# Antibody Fv variants against ferrous iron transport protein A

The target was ferrous iron transport protein A from Bacillota, or possibly one domain of it.

Target sequence (residues cited without a prefix): MHHADTVTPENCHTHSAGGPRVPLSFVRAGKEATVQSVSGKDETKRFLGSLGLVEGAHVCVISEMNGDVIVKVKGTRVAISKSMARRVMTV

Starting Fv (heavy chain H: and light chain L:, each numbered sequentially): VH: EVQLVESGGGLVQPGGSLRLSCAASGFTVRDYEMHWVRQAPGKGLEWVASINLLIRSTSYADSVKGRFTISADTSKNTAYLQMNSLRAEDTAVYYCAREKEPDFDDDFDDGEGMAYWGQGTLVTVSS VL: DIQMTQSPSSLSASVGDRVTITCRASQSIGNKLAWYQQKPGKAPKLLIYSASRLQSGVPSRFSGSRSGTDFTLTISSLQPEDFATYYCQQSLSDPLTFGQGTKVEIK

Computed backbone of the complex, before any changes:
Amino acid sequence: MHHADTVTPENCHTHSAGGPRVPLSFVRAGKEATVQSVSGKDETKRFLGSLGLVEGAHVCVISEMNGDVIVKVKGTRVAISKSMARRVMTV
Amino acid sequence: EVQLVESGGGLVQPGGSLRLSCAASGFTVRDYEMHWVRQAPGKGLEWVASINLLIRSTSYADSVKGRFTISADTSKNTAYLQMNSLRAEDTAVYYCAREKEPDFDDDFDDGEGMAYWGQGTLVTVSS
Amino acid sequence: DIQMTQSPSSLSASVGDRVTITCRASQSIGNKLAWYQQKPGKAPKLLIYSASRLQSGVPSRFSGSRSGTDFTLTISSLQPEDFATYYCQQSLSDPLTFGQGTKVEIK
């Protein structure tokens, strides 16, 4: 059993074009994704946008636990709950 | 199973105060937007207030702004509506409601309906 | 603020009738519209979200559609349990707003 996995969540890999559409809450640690859309009423979309989560943004998932994620967006790490991450569709 | 149970309604004089409670089970109030919606006798539905702890947002209908305060206590999994300076036109059944969760494969920018409702609690403001 | 204008305010219909209720938004809201059913003494029940999507457990005789800012709830064949008041509600932005309601009564 290999516990010395040096593939840390901080080392994101370039996302291949044409990947499946999944909510951000389902993106595994170590993967990069591109925001396709954000759901919710205007207030929720404004909040997620203020974190950098807008259409076309590149997002690197640093860690995840039960759908809660820590992501890197525009060089900043932010924690996003499962409930909010589910509102961000990625490719 | 999601359940919402309102309490705290009653008879109060104009200018008085009441606090309504919405005890939630089957989900965590921190994770979902919560609403208060009221209905005056024989009238339609009126949105009163919303709280979303994840985005640190509260919002109010103009008719209650400055008089009502929505809040939540995550340790008790309960949302509240503090109603001050009550008026006769605040007489209504007050419902607590929770937003619908997004569909897993939903790829359009749709809004959230209010999928879960409590039974309501009656507030009567009368001399 | 987004105003929702619902019509008619009431209608009378028989079991088996096709019933159509309309709701107009005062500005573009996309598909951010919900429909609710309410029976006397009961809380509202979500029927339709996103203008046309059927909530789980709601019979398929209910449907919703959008044309621009005009929204329609249709009951294809009215059943005895469908006599109720129906509300639309825009879900785009605060303040969230409801239509005035449409009471569907037994003819």
């Amino acid at each position: 059993m290999h516990h010395a996995d040096t593939v840390t969540p901080e080392n994101c890999h370039t996302h291949s074009a044409g990947g499946p559409r999944v909510p951000l809450s389902f993106v595994r640690a170590g993967k990069e994704a591109t925001v396709q859309s954000v759901s919710g009423k205007d207030e929720t979309k404004r909040f997620l946008g203020s974190l950098g989560l807008v259409e076309g943004a590149h997002v690197c998932v640093i860690s995840e636990m039960n759908g809660d994620v820590i992501v890197k967006v525009k060089g900043t790490r932010v924690a996003i709950s499962k409930s909010m991450a589910r509102r961000v569709m990625t490719v | 199973e999601v359940q919402l149970v309102e309490s705290g309604g009653g008879l109060v004089q104009p200018g008085g105060s009441l606090r309504l409670s919405c005890a939630a089970s089957g989900f965590t109030v921190r994770d979902y937007e919560m609403h208060w919606v009221r209905q005056a006798p024989g009238k339609g539905l009126e949105w009163v207030a919303s709280i979303n702890l994840l985005i640190r947002s509260t919002s109010y209908a103009d008719s209650v702004k400055g008089r009502f305060t929505i809040s939540a206590d995550t340790s008790k999994n309960t949302a509240y509506l503090q109603m001050n300076s009550l008026r006769a036109e605040d007489t209504a059944v007050y419902y607590c409601a929770r937003e619908k969760e997004p569909d897993f494969d939903d790829d359009f920018d749709d809004g959230e309906g209010m999928a879960y409702w409590g039974q309501g609690t009656l507030v009567t403001v009368s001399s | 603020d987004i105003q929702m204008t619902q019509s008619p305010s009431s209608l009378s219909a028989s079991v088996g009738d096709r019933v159509t209720i309309t709701c107009r938004a005062s500005q573009s809201i996309g598909n951010k519209l919900a429909w609710y059913q309410q029976k006397p003494g009961k809380a509202p029940k979500l029927l339709i979200y996103s203008a046309s999507r059927l909530q789980s457990g709601v019979p398929s005789r209910f449907s919703g559609s959008r044309s621009g800012t005009d929204f329609t709830l249709t009951i294809s064949s009215l059943q005895p349990e469908d006599f109720a008041t129906y509300y639309c509600q825009q879900s785009l932005s605060d303040p969230l707003t409801f239509g005035q309601g449409t009471k569907v009564e037994i003819k």

All structures and outcomes here were computed, and none was tested experimentally.

## H:D107->Y, H:D110->K and L:S93->L

Following H:D107->Y, H:D110->K and L:S93->L, predicted binding was sharply reduced relative to the starting design. The two CDR-H3 aspartates had only grazed the target, H:D107 at R21 and H:D110 at S39 and G40, while L:S93 in CDR-L3 had rested against D42. The mutant could not be placed reliably. Losing negative charge near a basic surface may have hurt, but no change was isolated.

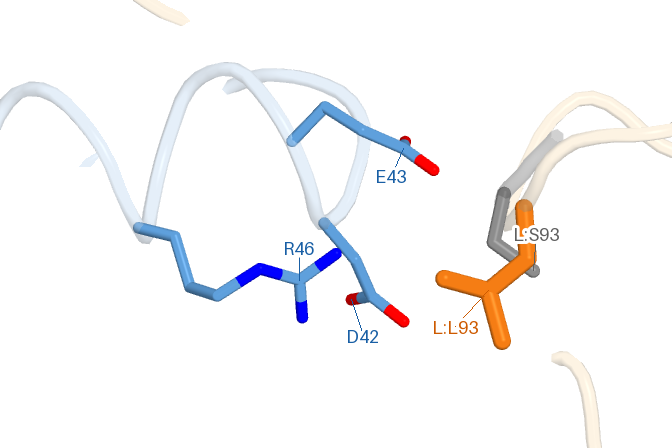
L:S93->L near target D42, E43 and R46, with the old side chain gray, the new one orange and target residues blue. Throughout, dashed lines are the polar contacts of just the one model drawn; only those that persist from model to model count as bonds in the text.

## H:I55->L

Applied to the starting design, H:I55->L was predicted to be highly detrimental to binding. This CDR-H2 isoleucine had packed against E43 and F47 on a target helix, and leucine gave no dependable pose. The two residues are equal in size and similarly hydrophobic but branch at different carbons, suggesting that this site was sensitive to shape.

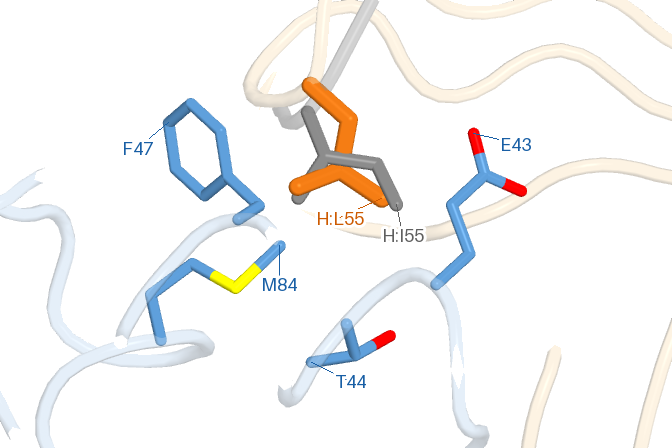
H:I55->L beside target E43, T44, F47 and M84.

## H:S50->W and L:S93->M

Given H:S50->W and L:S93->M, predicted binding dropped steeply. H:S50 in CDR-H2 had lain at the edge of contact with K41, and L:S93 against D42. With larger side chains at both positions, the model found no convincing complex. Crowding around K41 and D42 was plausible, though either change could have been responsible.

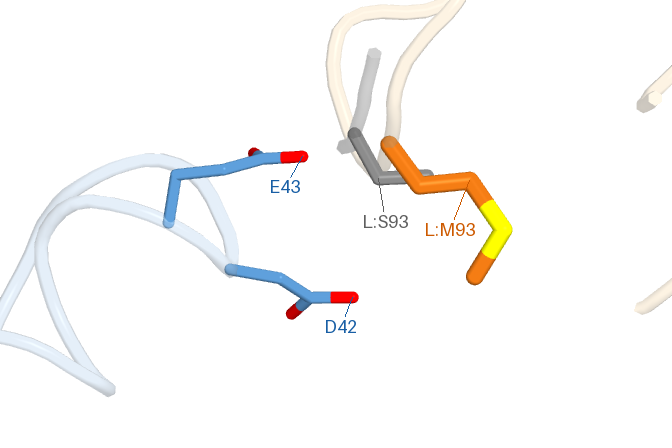
L:S93->M beside target D42 and E43.

## H:F104->Y, L:S91->H and L:L92->K

Following H:F104->Y, L:S91->H and L:L92->K, predicted binding was enhanced, and this mutant became the incumbent. In CDR-H3, H:F104 had packed on P23, whereas the tyrosine also reached R86 and M89. In CDR-L3, L:H91 only brushed K41, as the serine had. L:K92 kept the leucine's packing and backbone hydrogen bond with D42 and added a salt bridge to it. Lysine suited that spot chemically, offering an aliphatic stem and a complementary charge, but the gain belonged to the changes as a group.

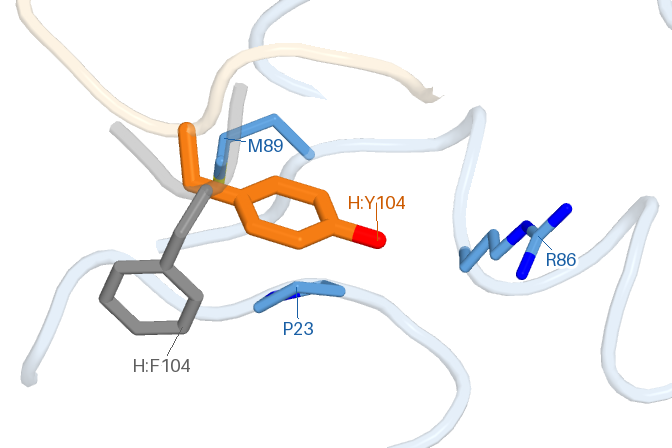
H:F104->Y with target P23, R86 and M89.

## H:Y104->F, H:E112->D and L:K92->D

Applied to the incumbent, H:Y104->F, H:E112->D and L:K92->D were predicted to weaken binding greatly. H:F104 retained R86 but lost P23 and M89. In CDR-H3, the shorter H:D112 kept the salt bridge to R87 but gave up its packing and hydrogen bond at G40. L:D92 held the backbone bond to D42, yet put a like charge where the salt bridge had been, a plausible source of repulsion. L:D94 also lost its packing and backbone bond with E43, which gained a hydrogen bond from H:S57.

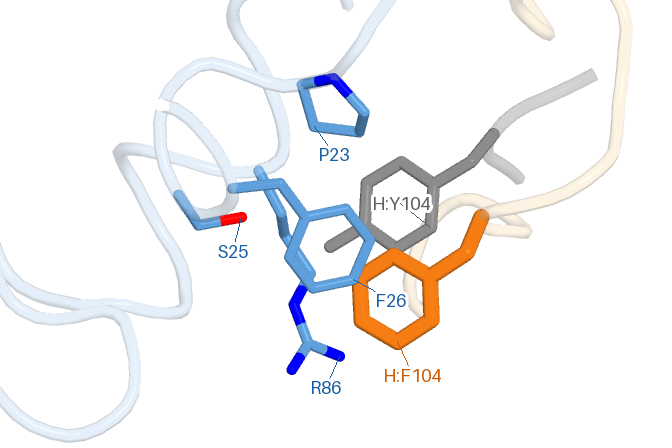
H:Y104->F with target P23, S25, F26 and R86.

## H:Y104->F

Given H:Y104->F alone, predicted binding stayed about level, and the incumbent kept its tyrosine. Phenylalanine packed on the same P23, R86 and M89. Elsewhere, H:D106 gained a salt bridge to R21 and H:E112 stopped packing on G40. The hydroxyl therefore seemed dispensable, pointing to the light-chain changes as the likelier source of the earlier gain.

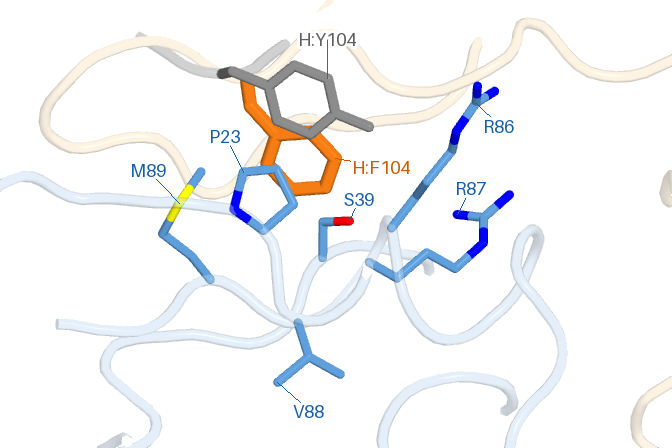
H:Y104->F among target P23, R86, R87 and M89.

## H:F108->P

Following H:F108->P, modelled binding improved, and the mutant replaced the incumbent. The CDR-H3 phenylalanine had lain against S39 and M89, while the proline touched S37 instead. H:L54 picked up S81, and H:E112 ceased to pack on G40. These contacts did not readily explain the gain. Proline restricts the backbone and may have favored a loop shape suited to the target.

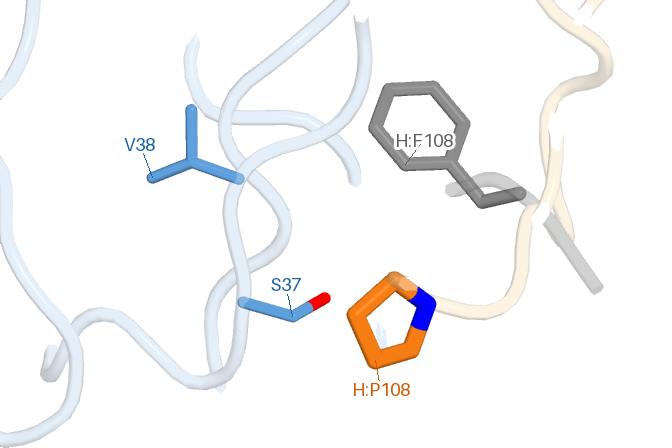
H:F108->P next to target S37 and V38.

## H:Y32->I, H:I55->F and L:D94->R

Applied together, H:Y32->I, H:I55->F and L:D94->R were predicted to be very damaging to binding. H:Y32 in CDR-H1 had only skirted S83 and R86, and H:I55 had packed on E43 and F47. L:D94 in CDR-L3 had formed a salt bridge with K41, along with packing and a backbone hydrogen bond at E43. No trustworthy pose emerged. A positive charge facing K41 and a rigid ring at the shape-sensitive H:55 were both possible causes.

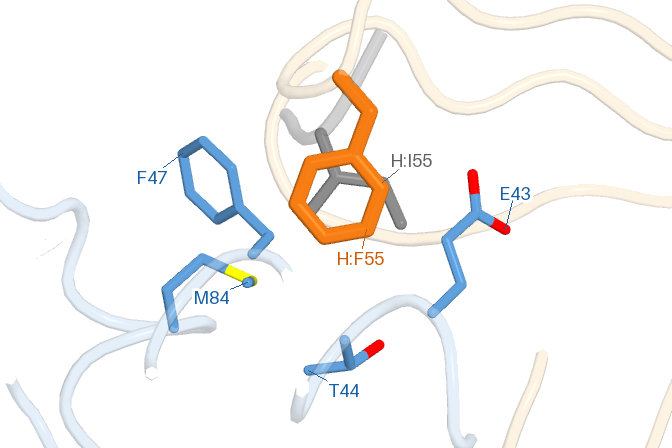
H:I55->F beside target E43, T44, F47 and M84.

## H:L54->P and L:D94->S

Given H:L54->P and L:D94->S, predicted binding hardly moved, and neither change was kept. In CDR-H2, H:P54 retained the leucine's contact with M84 but lost S81. L:S94 gave up the K41 salt bridge and the packing on E43, but kept the backbone bond to E43 and added a further hydrogen bond. It also removed a like charge near that glutamate, which may have offset the losses. Elsewhere, H:I55 reached M84 and the H:P108 backbone bonded to K45.

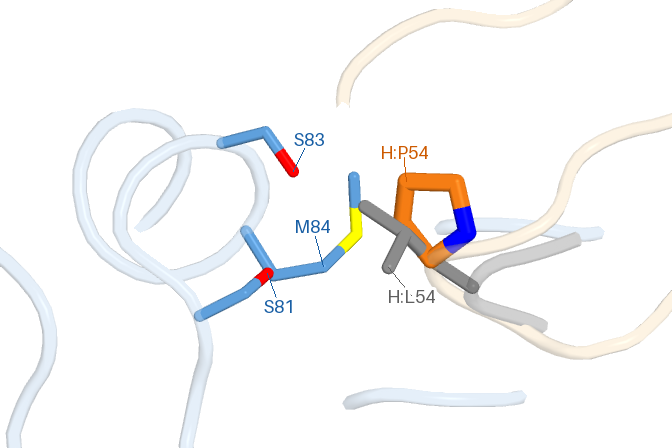
H:L54->P near target S81, S83 and M84.

## H:E33->W, H:I55->F and H:D105->S

Following H:E33->W, H:I55->F and H:D105->S, predicted binding fell far below the incumbent's. H:E33 in CDR-H1 had made a salt bridge with K41, H:I55 had packed on E43 and F47, and H:D105 in CDR-H3 had formed a backbone hydrogen bond with R21. The mutant's placement was too uncertain to read contacts from. Tryptophan could not supply the charge pairing with K41, and phenylalanine at H:55 again appeared in a poor mutant, but their effects could not be separated.

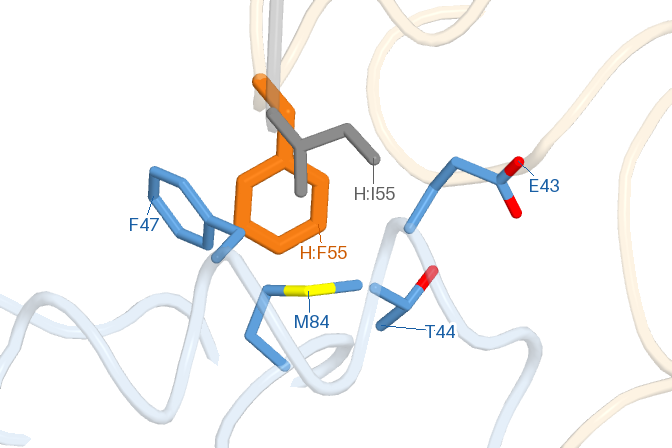
H:I55->F with target E43, T44, F47 and M84.

## H:D105->Q, H:P108->Y and L:K92->E

Applied to the incumbent, H:D105->Q, H:P108->Y and L:K92->E were predicted to impair binding severely. The original residues had provided a backbone bond to R21, packing on S37 and the salt bridge to D42, respectively. No reliable complex was obtained. The mutant undid the favorable proline and again set an acid at the position facing D42, either of which might have contributed.

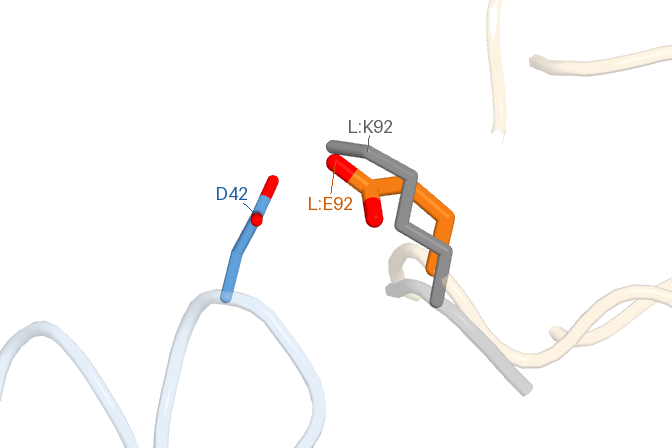
L:K92->E beside target D42.

## H:E33->Q, H:P108->F and H:E112->Q

Given H:E33->Q, H:P108->F and H:E112->Q, predicted binding dropped heavily. H:Q33 lost the salt bridge to K41 and scarcely reached it, while H:Q112 lost the bridge to R87 and packed on G40. H:F108 covered S39 and M89 as well as S37. H:D31 and H:L54 gained packing on S83, H:L54 left S81, H:I55 exchanged E43 for M84, and H:Y104 left F26. Glutamine preserves glutamate's size without its charge, so the result suggested that these charges mattered, although losing the proline probably cost something too.

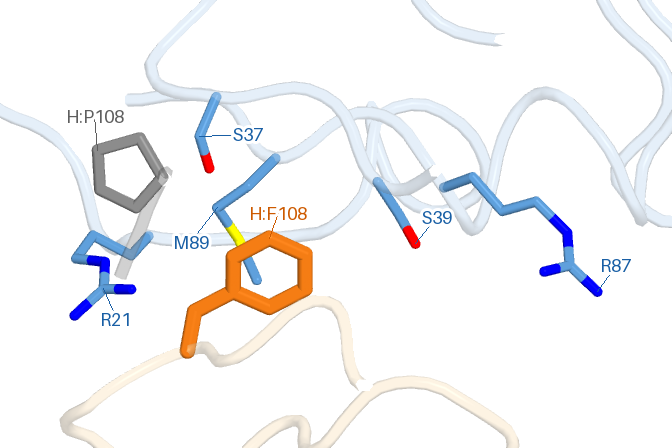
H:P108->F among target S37, S39, R87 and M89.

## H:E112->D

Following H:E112->D, predicted binding was essentially unaltered, and the glutamate stayed. Aspartate maintained the salt bridge to R87, and L:H91 came to pack on K41. Either acid evidently served here. With H:Y104->F also neutral alone, L:K92->D became the main suspect in the mutant that had combined all three, although this test used a later incumbent.

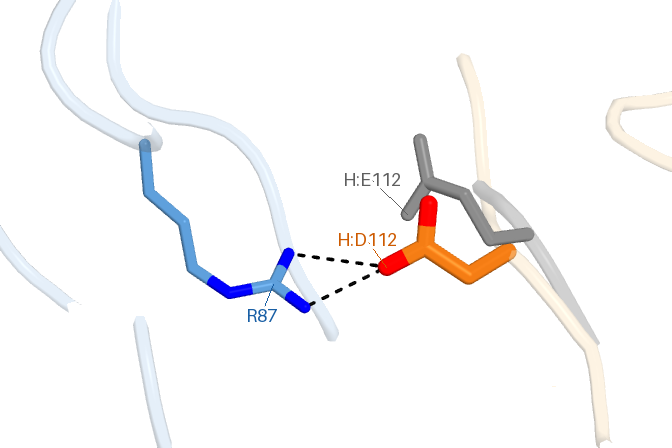
H:E112->D facing target R87.

## L:D94->W

Applied alone, L:D94->W was predicted to be strongly unfavorable for binding. Tryptophan packed on K41 and hydrogen-bonded to E43, but the salt bridge and the backbone bond to E43 were gone. L:K32 lost its hydrogen bond to G40 and L:S93 its packing on D42. New contacts from H:I55 to M84, H:S57 to E43 and H:P108 to K45 did not compensate. Since serine had been tolerated alongside H:L54->P, bulk disturbing the light chain's fit seemed a better explanation than lost charge alone.

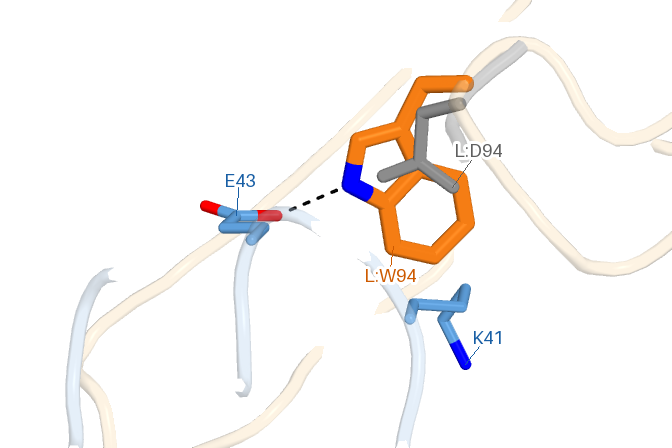
L:D94->W between target K41 and E43.

## H:I55->M and H:D106->Y

Given H:I55->M and H:D106->Y, predicted binding rose, and the mutant became the incumbent. H:M55 kept E43 and F47 and extended to T44 and M84. Its unbranched, flexible side chain may have fitted where leucine could not. In CDR-H3, H:Y106 preserved the aspartate's backbone bond to R21, added packing on S39, R87 and M89, and hydrogen-bonded to the R87 backbone. It thus covered the patch that H:F108 had once touched. Both changes added contacts, and neither was tested alone.

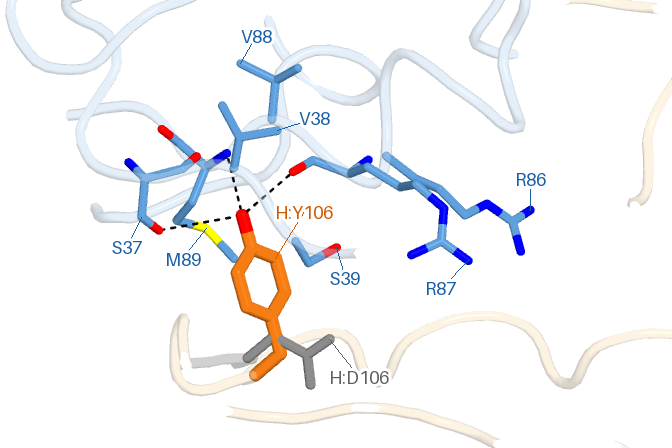
H:D106->Y among target S39, R86, R87 and M89.

## What the predictions favored

The best design carried H:I55->M, H:F104->Y, H:D106->Y, H:F108->P, L:S91->H and L:L92->K. It was predicted to bind far better than the start, with a confidently modelled interface.

Its sequence: VH: EVQLVESGGGLVQPGGSLRLSCAASGFTVRDYEMHWVRQAPGKGLEWVASINLLMRSTSYADSVKGRFTISADTSKNTAYLQMNSLRAEDTAVYYCAREKEPDYDYDPDDGEGMAYWGQGTLVTVSS VL: DIQMTQSPSSLSASVGDRVTITCRASQSIGNKLAWYQQKPGKAPKLLIYSASRLQSGVPSRFSGSRSGTDFTLTISSLQPEDFATYYCQQHKSDPLTFGQGTKVEIK

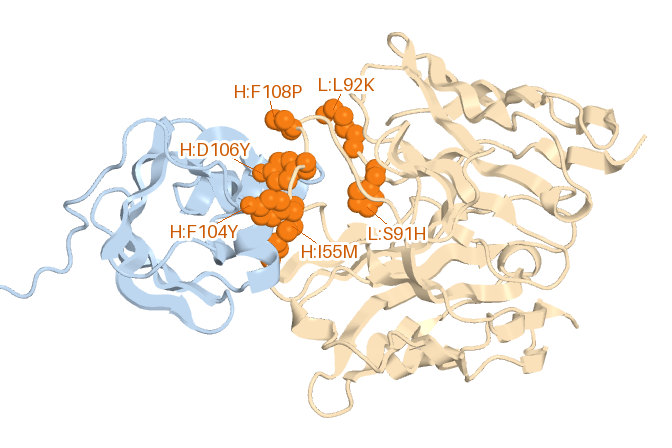
The final complex, with the target pale blue, the binder pale orange and side chains differing from the start as orange spheres.

The predictions favored complementary charges on this target: H:E33 opposite K41, H:E99 and either acid at H:112 opposite R87, and lysine at L:92 opposite D42. Around these, they favored an aromatic ring at H:104 near P23, proline at H:108 beside S37 and, as a pair, tyrosine at H:106 over S39, R87 and M89 with methionine at H:55 against F47 and M84. L:94 appeared to need a small polar residue that preserved the backbone bond to E43.

The clearest things to avoid were leucine at H:55 and tryptophan at L:94, each predicted to be very harmful alone. Evidence from combined changes also argued, less firmly, against acids at L:92, phenylalanine at H:55, larger residues at L:93 and removing the charges at H:33 and H:112.